Interviewer: We have a nanobody aimed at an HTH merR-type domain-containing protein from Nocardiopsaceae, with each chain numbered sequentially.

The target sequence is: MNDDLDPDLYTYAAEAARIVGVHSTTLREWERRGIIRCLRTPGNWRMFRLGDLYNLRDIRQDEQEAKR

The starting nanobody is: QVQLVESGGGLVQPGGSLRLSCAASGSSGPPLLRGWYRQAPGKQRELVAHINFLGYTDYADSVKGRFTISRDNAKNTVYLQMNSLKPEDTAVYYCNEASMDLSDDDGSDDDGLDSWGQGTQVTVSS

Predicted complex (target, then binder):
Amino acid sequence: MNDDLDPDLYTYAAEAARIVGVHSTTLREWERRGIIRCLRTPGNWRMFRLGDLYNLRDIRQDEQEAKR
Amino acid sequence: QVQLVESGGGLVQPGGSLRLSCAASGSSGPPLLRGWYRQAPGKQRELVAHINFLGYTDYADSVKGRFTISRDNAKNTVYLQMNSLKPEDTAVYYCNEASMDLSDDDGSDDDGLDSWGQGTQVTVSS
């Protein structure tokens, strides 16, 4: 939101889930379904693009506002 | 409830083209994922293509380079352009939409609603 980082940076699933505001299991299931995508490190860790996370966060916030 | 209506199926010769359309109505949330699946007689339903809310696309290996998924958000419609059709592409094609309530995180990953169309037959016959 304010002070958002460079959208082309990547982060791990735990921080990604915190950015979006969901449990990490929810974020991993969304990735498994194809709703959001990630890269895999050589160690097979999920890395998420910050720009994609900010978009998903913003959609969630907009949906919450629409429900008011 | 989202209602999905497919159209554009039919009979075509090998090498021909068809364009499938899937119009959505009655959505209660943003469509997170839209796609096409197909099922041939005696086979399991398989993913053909999907497009997510960011516009990222993914395709089954068997259709890459021949099929293109696209969307028109103003019409709530997703398309599948199918070129260079082969007899192996014969199947019932189903439109799918996943709409999830992103405002409610209760730890349930699949509480969102998957909606399916009734299917449209594509037959590729020499």
């Amino acid at each position: 939101m304010n002070d958002d980082l460079d959208p082309d940076l990547y982060t791990y699933a735990a921080e990604a889930a915190r950015i979006v505001g969901v449990h990490s299991t929810t974020l991993r299931e969304w990735e498994r379904r194809g709703i959001i995508r990630c890269l895999r490190t050589p160690g097979n860790w999920r890395m998420f693009r910050l720009g994609d996370l900010y978009n998903l966060r913003d959609i969630r916030q907009d949906e919450q506002e629409a429900k008011r | 409830q989202v209602q999905l209506v497919e159209s554009g199926g039919g009979l075509v010769q090998p090498g021909g083209s068809l364009r499938l359309s899937c119009a959505a109505s009655g959505s209660s949330g943003p469509p997170l994922l839209r796609g096409w699946y197909r099922q041939a007689p005696g086979k399991q339903r398989e993913l053909v293509a999907h497009i997510n809310f960011l516009g990222y696309t993914d395709y089954a290996d068997s259709v890459k380079g021949r099929f293109t998924i696209s969307r028109d958000n103003a019409k709530n419609t997703v398309y599948l352009q199918m070129n260079s059709l082969k007899p192996e592409d014969t199947a019932v094609y189903y439109c799918n939409e996943a709409s999830m309530d992103l405002s409610d995180d209760d730890g349930s990953d699949d509480d969102g609603l998957d909606s399916w169309g009734q299917g449209t037959q594509v037959t590729v016959s020499s």

How does it sit?

Designer: Every structure and binding effect here is computed, not measured. The binder's CDR1 lies against target I35 and E63. CDR2 covers target I35, L56 and I59, reaching R37, D52 and N55. CDR3 touches target W30, R60 and E63, while its D101 and D114 form salt bridges with target K67 and R33.

Interviewer: The first trial combines Y56K in CDR2 and D114A in CDR3. What happens?

Designer: The pair is predicted to destabilize the complex. Binder Y56 lies against target R37 and hydrogen-bonds to D52, and D114 pairs with target R33. With both replaced, the binder has no reliable placement. Lysine near an arginine may be unwelcome, and alanine cannot form a salt bridge, but the effects aren't separated.

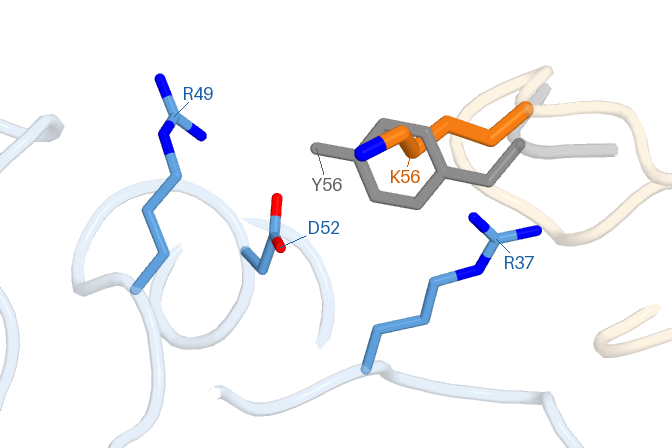
Y56K near target R37, R49 and D52, with the old side chain gray, the new one orange and target residues blue. Only one of the repeated predictions is pictured each time, with dashes for its possible hydrogen bonds; the text counts only contacts that most of the models share.

Interviewer: What about F53I in CDR2?

Designer: It is expected to enhance affinity, and becomes the running best. Phenylalanine touches target I35, L56 and I59, whereas isoleucine keeps only I59. However, binder N52 gains a hydrogen bond to the backbone of target G34, and binder L54 trades target N55 for L56, though M100 leaves target W30. The smaller side chain may let the loop settle more comfortably.

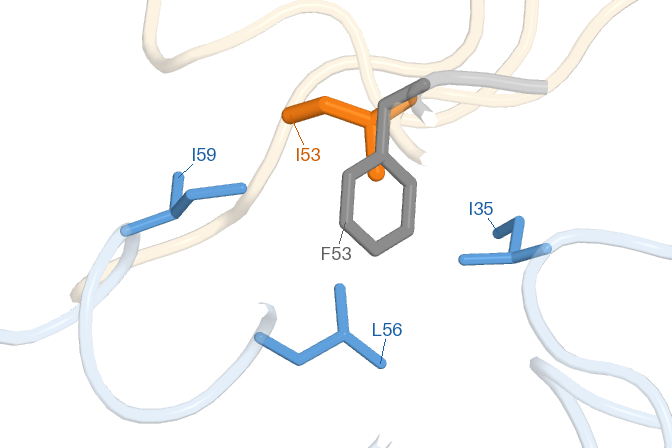
F53I beside target I35, L56 and I59.

Interviewer: And L33D in CDR1 with I53Y?

Designer: The calculation strongly disfavors them. Binder L33 rests on target R33 and I35, and I53 on target I59, but the variant finds no dependable pose. A charge against I35 could be costly, as could a bulky ring at binder position 53.

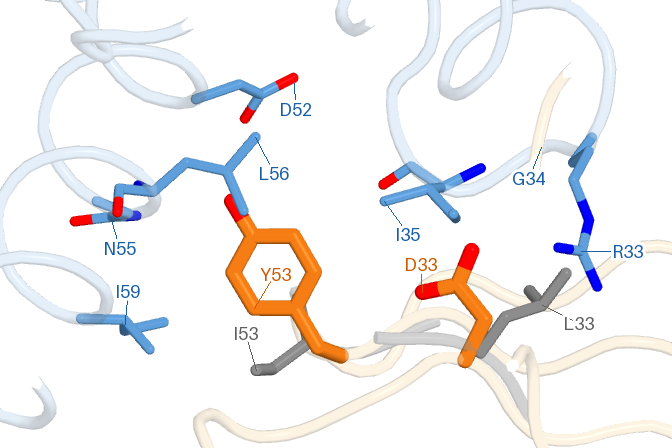
L33D and I53Y, laid onto the earlier pose, with target R33, G34, I35, D52, N55, L56 and I59.

Interviewer: How does L32V, in CDR1, fare?

Designer: That variant is expected to be a much weaker binder. The leucine nestles against target W30 and I35, and with valine the binding mode becomes uncertain. Both are hydrophobic, so leucine's reach and shape probably matter.

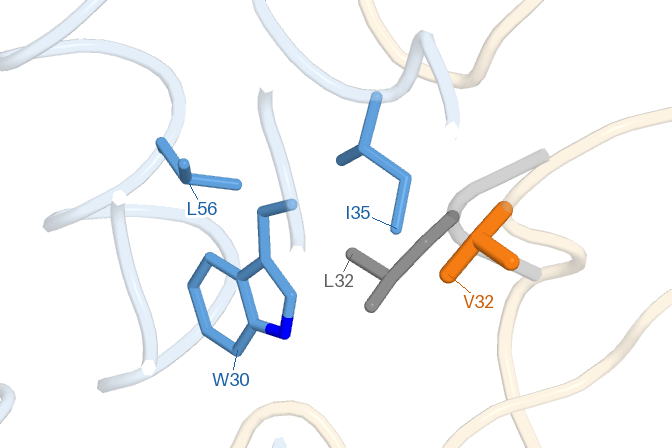
L32V near target W30, I35 and L56.

Interviewer: What comes of P30T in CDR1 with D106G in CDR3?

Designer: Predicted affinity is essentially unchanged, and neither is kept. Binder P30 touches target I59 and E63, while threonine hydrogen-bonds to E63 instead. Glycine at 106 only grazes target H23, where aspartate rests. Binder M100 moves from target R60 to W30, L102 also reaches W30, and S103 meets target E63. Gains and losses may cancel.

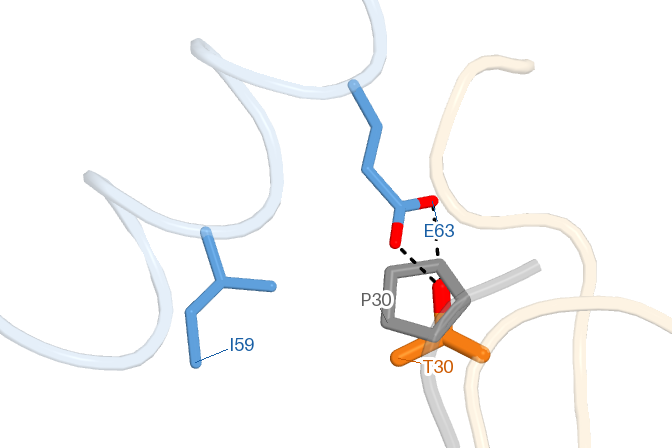
P30T with target I59 and E63.

Interviewer: What does L33S do?

Designer: It is predicted to destabilize the complex severely. Leucine covers target R33 and I35, whereas the serine variant cannot be placed with confidence. This single mutation suggests that the position needs nonpolar bulk, which fits the aspartate trial too.

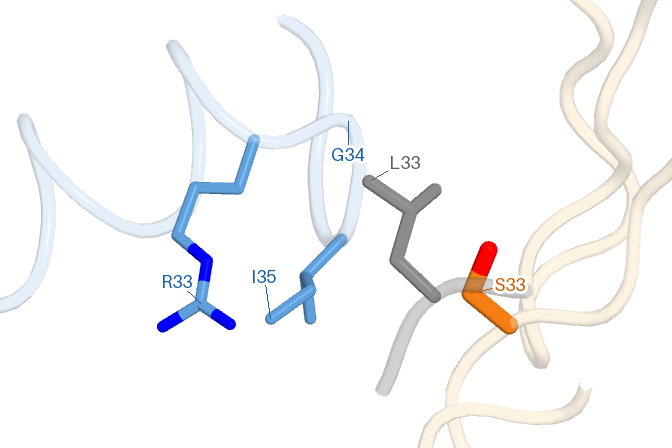
L33S beside target R33, G34 and I35.

Interviewer: Now take L32F with H50E, in CDR1 and CDR2.

Designer: Together they are expected to reduce affinity sharply. Binder L32 sits against target W30 and I35, and H50 just brushes target R33 and G34. No trustworthy arrangement replaces those contacts. Phenylalanine may overfill the leucine's space, but the new charge could also be responsible.

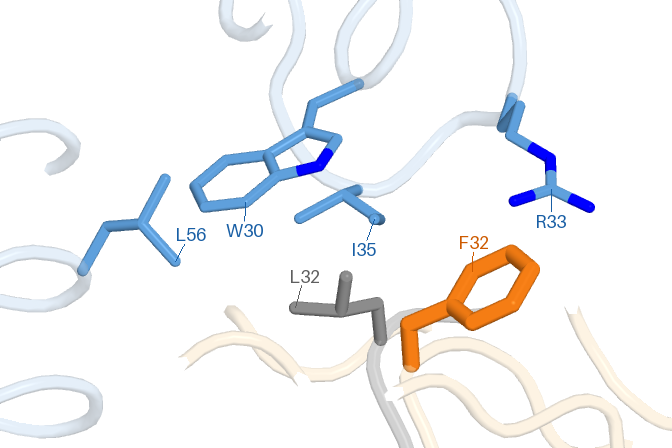
L32F among target W30, R33, I35 and L56.

Interviewer: How about I53T with S108G in CDR3?

Designer: This pair is disfavored by the calculation. Threonine still touches target I59, and binder position 108 has no lasting contact either way. Binder L54 gains target I36 and N55, while D111 approaches the similarly charged target E29. A polar hydroxyl may suit I59 less well than isoleucine does, though that change isn't isolated.

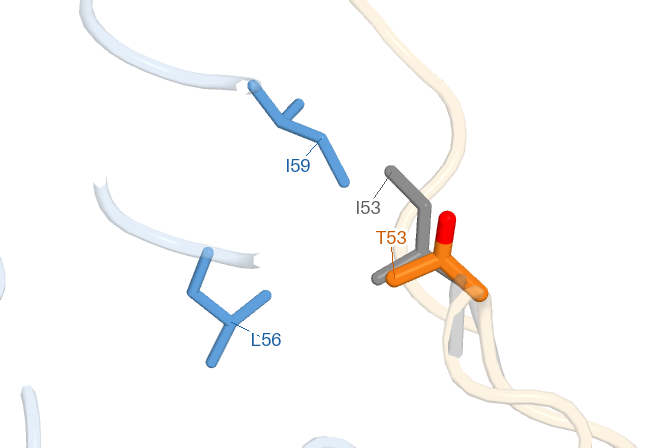
I53T near target L56 and I59.

Interviewer: And if the mutations are Y56R and D114T?

Designer: A far weaker binder is expected. The running best uses tyrosine against target R37 and D52, and aspartate against target R33, while the variant has no convincing pose. Arginine could in principle pair with D52, but might be repelled by R37. Again, the lost salt bridge is an equally plausible cause.

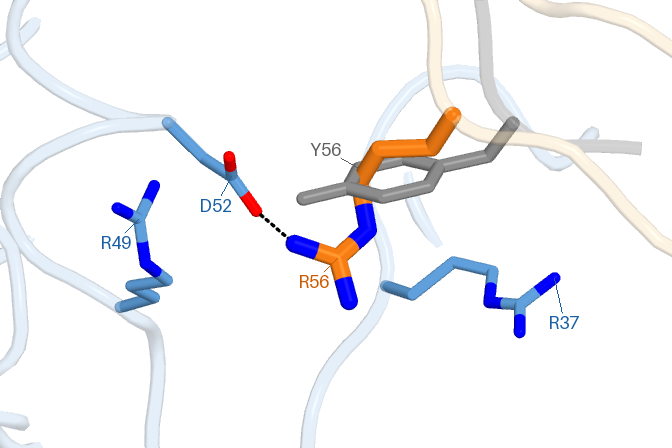
Y56R with target R37, R49 and D52.

Interviewer: What is the prediction for D106S?

Designer: It is strongly disfavored by the calculation. The aspartate leans on target H23, and serine leaves the whole pose in doubt. That contact doesn't explain the result, since glycine was tolerated here alongside P30T.

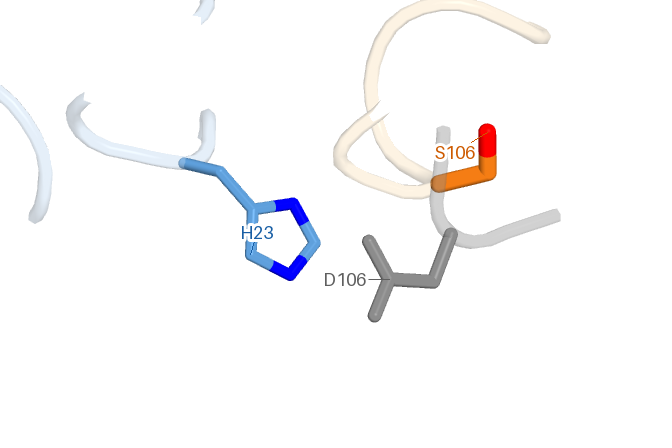
D106S beside target H23.

Interviewer: What happens with D106G and S108G together?

Designer: They are predicted to stabilize the complex, and both join the running best. Binder position 106 gives up target H23, position 108 now skims target T26, and D111 comes near the like charge of target E29. Those contacts hardly explain a gain. Glycines might allow CDR3 a more suitable backbone shape, but neither can be credited alone.

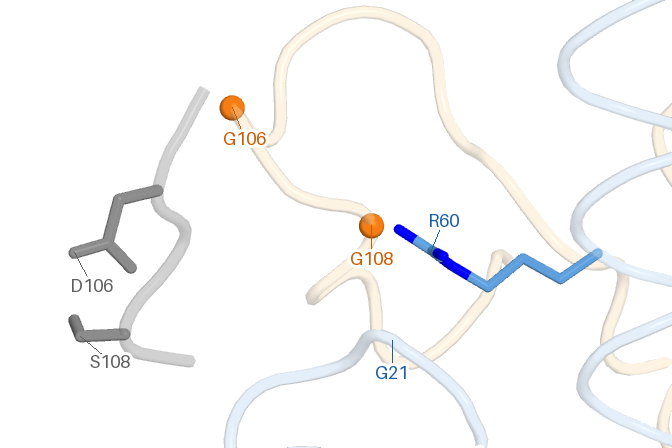
D106G and S108G, with the old binder laid onto the new pose, near target G21 and R60.

Interviewer: Next is I53L. How does it compare?

Designer: It is expected to reduce affinity greatly. Isoleucine contacts target I59, but its isomer yields no well-defined complex. Size and hydrophobicity are nearly identical, so precise shape may matter. Branching next to the backbone can't be an absolute requirement, because the starting phenylalanine lacks it and still docks.

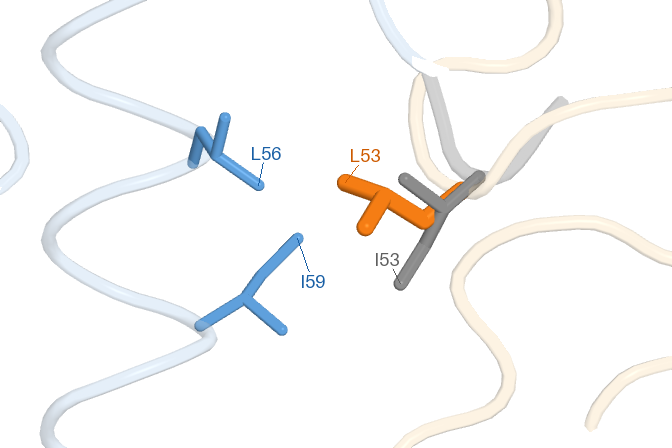
I53L near target L56 and I59.

Interviewer: What about L54H in CDR2 with G107D in CDR3?

Designer: The calculation disfavors the combination. Histidine keeps leucine's contacts with target D52 and L56 and adds a hydrogen bond to target N55. Binder position 107 has no persistent partner before or after, and D111 moves away from target E29. These changes look helpful, so they don't account for the loss. Aspartate might disturb an already acidic loop.

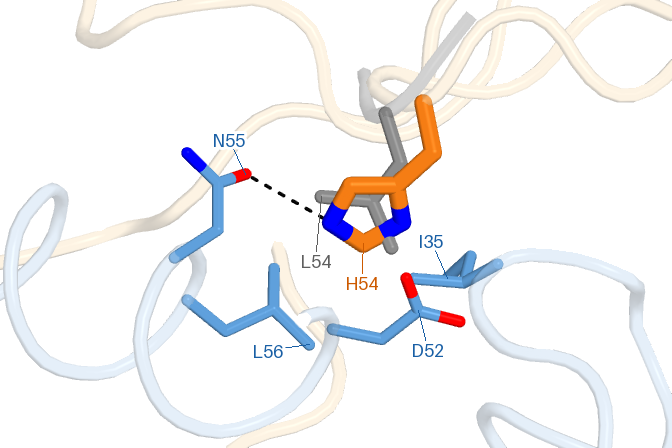
L54H among target I35, D52, N55 and L56.

Interviewer: And L54H with L102V in CDR3?

Designer: This variant is expected to be a stronger binder, so both mutations carry forward. Histidine again hydrogen-bonds to target N55 while touching D52 and L56. Valine retains leucine's contacts with target E63 and Q64, and its backbone bonds to target K67. Binder G107 and G108 form backbone hydrogen bonds with target H23, M100 reaches target W30, and D111 leaves target E29. The contrast with the previous trial points to the partner mutations, although histidine's own contribution remains unknown.

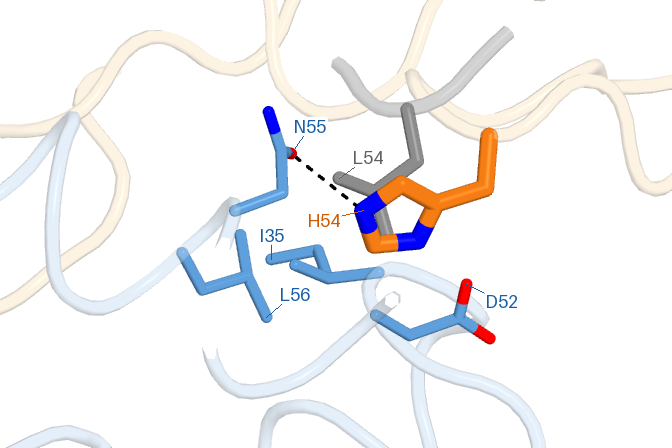
L54H with target I35, D52, N55 and L56.

Interviewer: How do G107L and G112S, both in CDR3, fare?

Designer: They are predicted to destabilize the complex. Serine at 112 turns a faint contact with target R33 into a hydrogen bond. However, position 107 loses its backbone bond to target H23, and binder G108 loses one to target T26. Leucine may distort this stretch, though serine could share the responsibility.

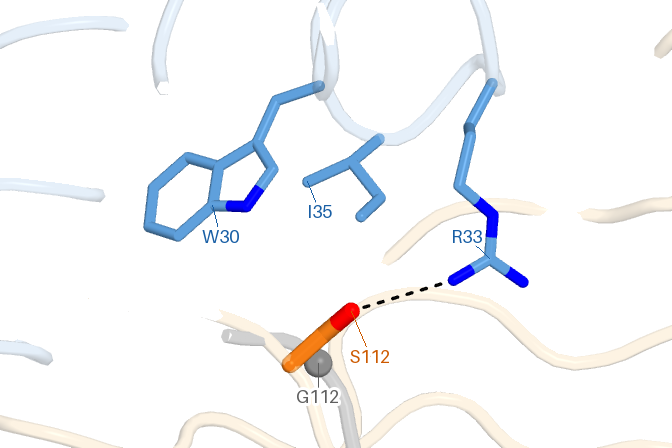
G112S near target W30, R33 and I35.

Interviewer: What does G112V do?

Designer: It is favored by the calculation and enters the running best. Glycine scarcely reaches target R33, whereas valine fits against target W30 and I35. Binder D58 also gains a salt bridge with target R37. The likely benefit is fuller coverage of the hydrophobic patch that binder L32 already uses.

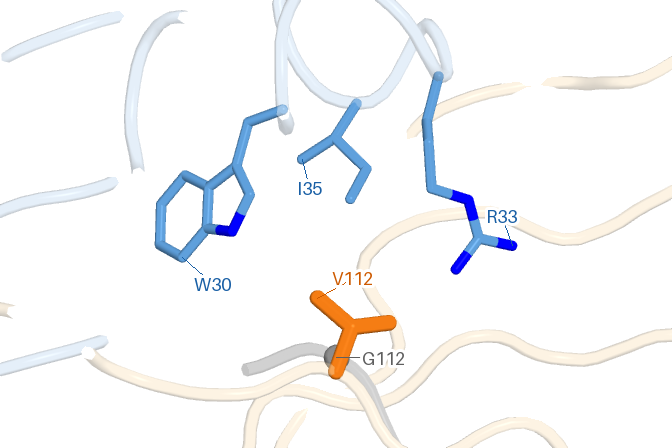
G112V beside target W30, R33 and I35.

Interviewer: What follows from N52Y and Y56S in CDR2?

Designer: A large reduction in affinity is expected. Binder N52 hydrogen-bonds to the backbone of target G34 and I35, but tyrosine merely rests on G34. Serine at 56 bonds to target R37, giving up the original ring's contacts with R37 and D52. Binder H54 loses its bonds to target D52 and N55 and finds the backbone of G34 instead. The pair appears to unravel CDR2's polar network.

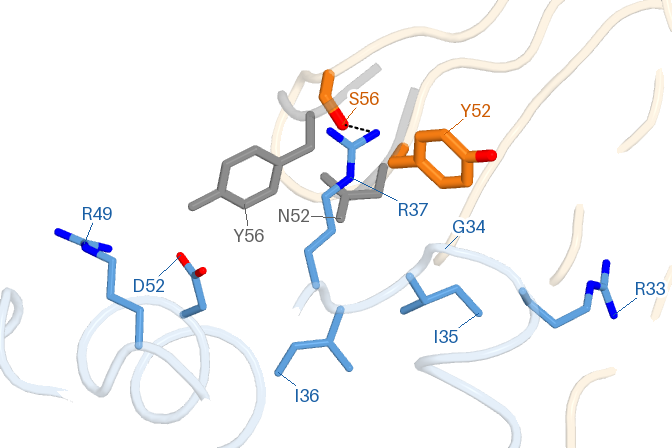
N52Y and Y56S with target R33, G34, I35, I36, R37, R49 and D52.

Interviewer: And G107S?

Designer: The calculation shows no real preference, so glycine stays. In the running best it lightly touches target R60, while the serine variant makes a backbone hydrogen bond to target H23. A small side chain seems tolerable here, without a predicted advantage.

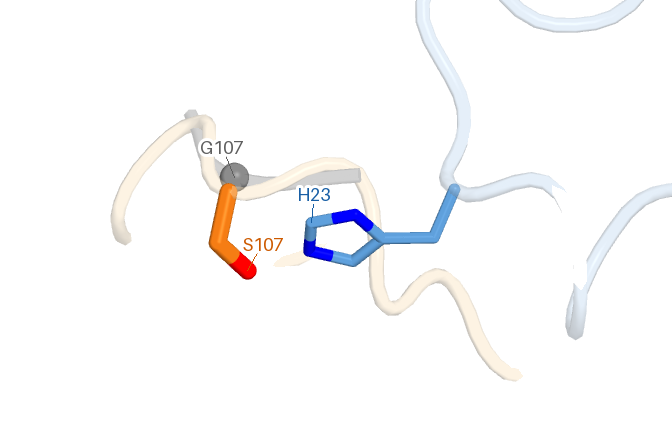
G107S near target H23.

Interviewer: Which design comes out best overall?

Designer: The one carrying F53I, L54H, L102V, D106G, S108G and G112V. It is expected to be a much stronger binder than the start, and its interface is modelled with confidence.

Its sequence is: QVQLVESGGGLVQPGGSLRLSCAASGSSGPPLLRGWYRQAPGKQRELVAHINIHGYTDYADSVKGRFTISRDNAKNTVYLQMNSLKPEDTAVYYCNEASMDVSDDGGGDDDVLDSWGQGTQVTVSS

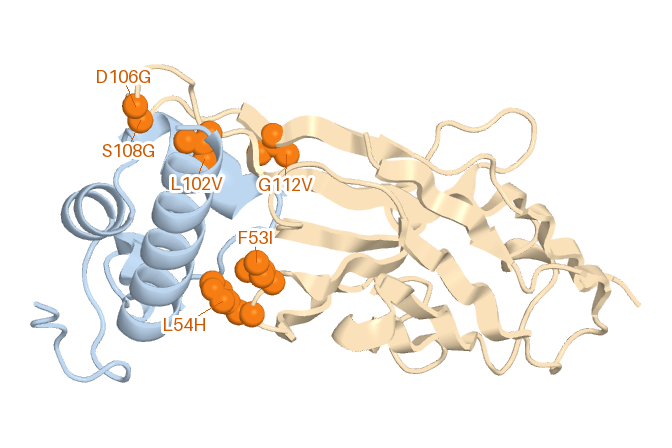
The whole final complex, with the target pale blue, the binder pale orange and side chains that differ from the start as orange spheres.

Interviewer: So what does this target want from a binder?

Designer: The predictions favor closely fitted aliphatic side chains over its hydrophobic surface. Binder L32 and V112 cover target W30 and I35, L33 covers target R33 and I35, and I53 meets target I59. Shape seems crucial, since even valine at 32 or leucine at 53 is strongly disfavored.

Around that core, they favor polar partners. Binder N52 bonds to the backbone of target G34 and I35, H54 to target D52 and N55, and Y56 to target D52. Binder aspartates answer the target's positive charges: D58 with R37, D101 and D104 with K67, D110 with R60, and D114 with R33. In CDR3, the favored design has valine at 102 and glycines from 106 to 108, allowing backbone bonds to target K67, H23 and T26.

The predictions argue against small polar residues at binder position 33 and serine at 106. On the less certain evidence of paired mutations, they also discourage replacing binder N52, Y56 or D114, or putting aspartate or leucine at 107. An extra hydrogen bond does not guarantee higher predicted affinity, so each mutation has to be judged by how the whole interface responds.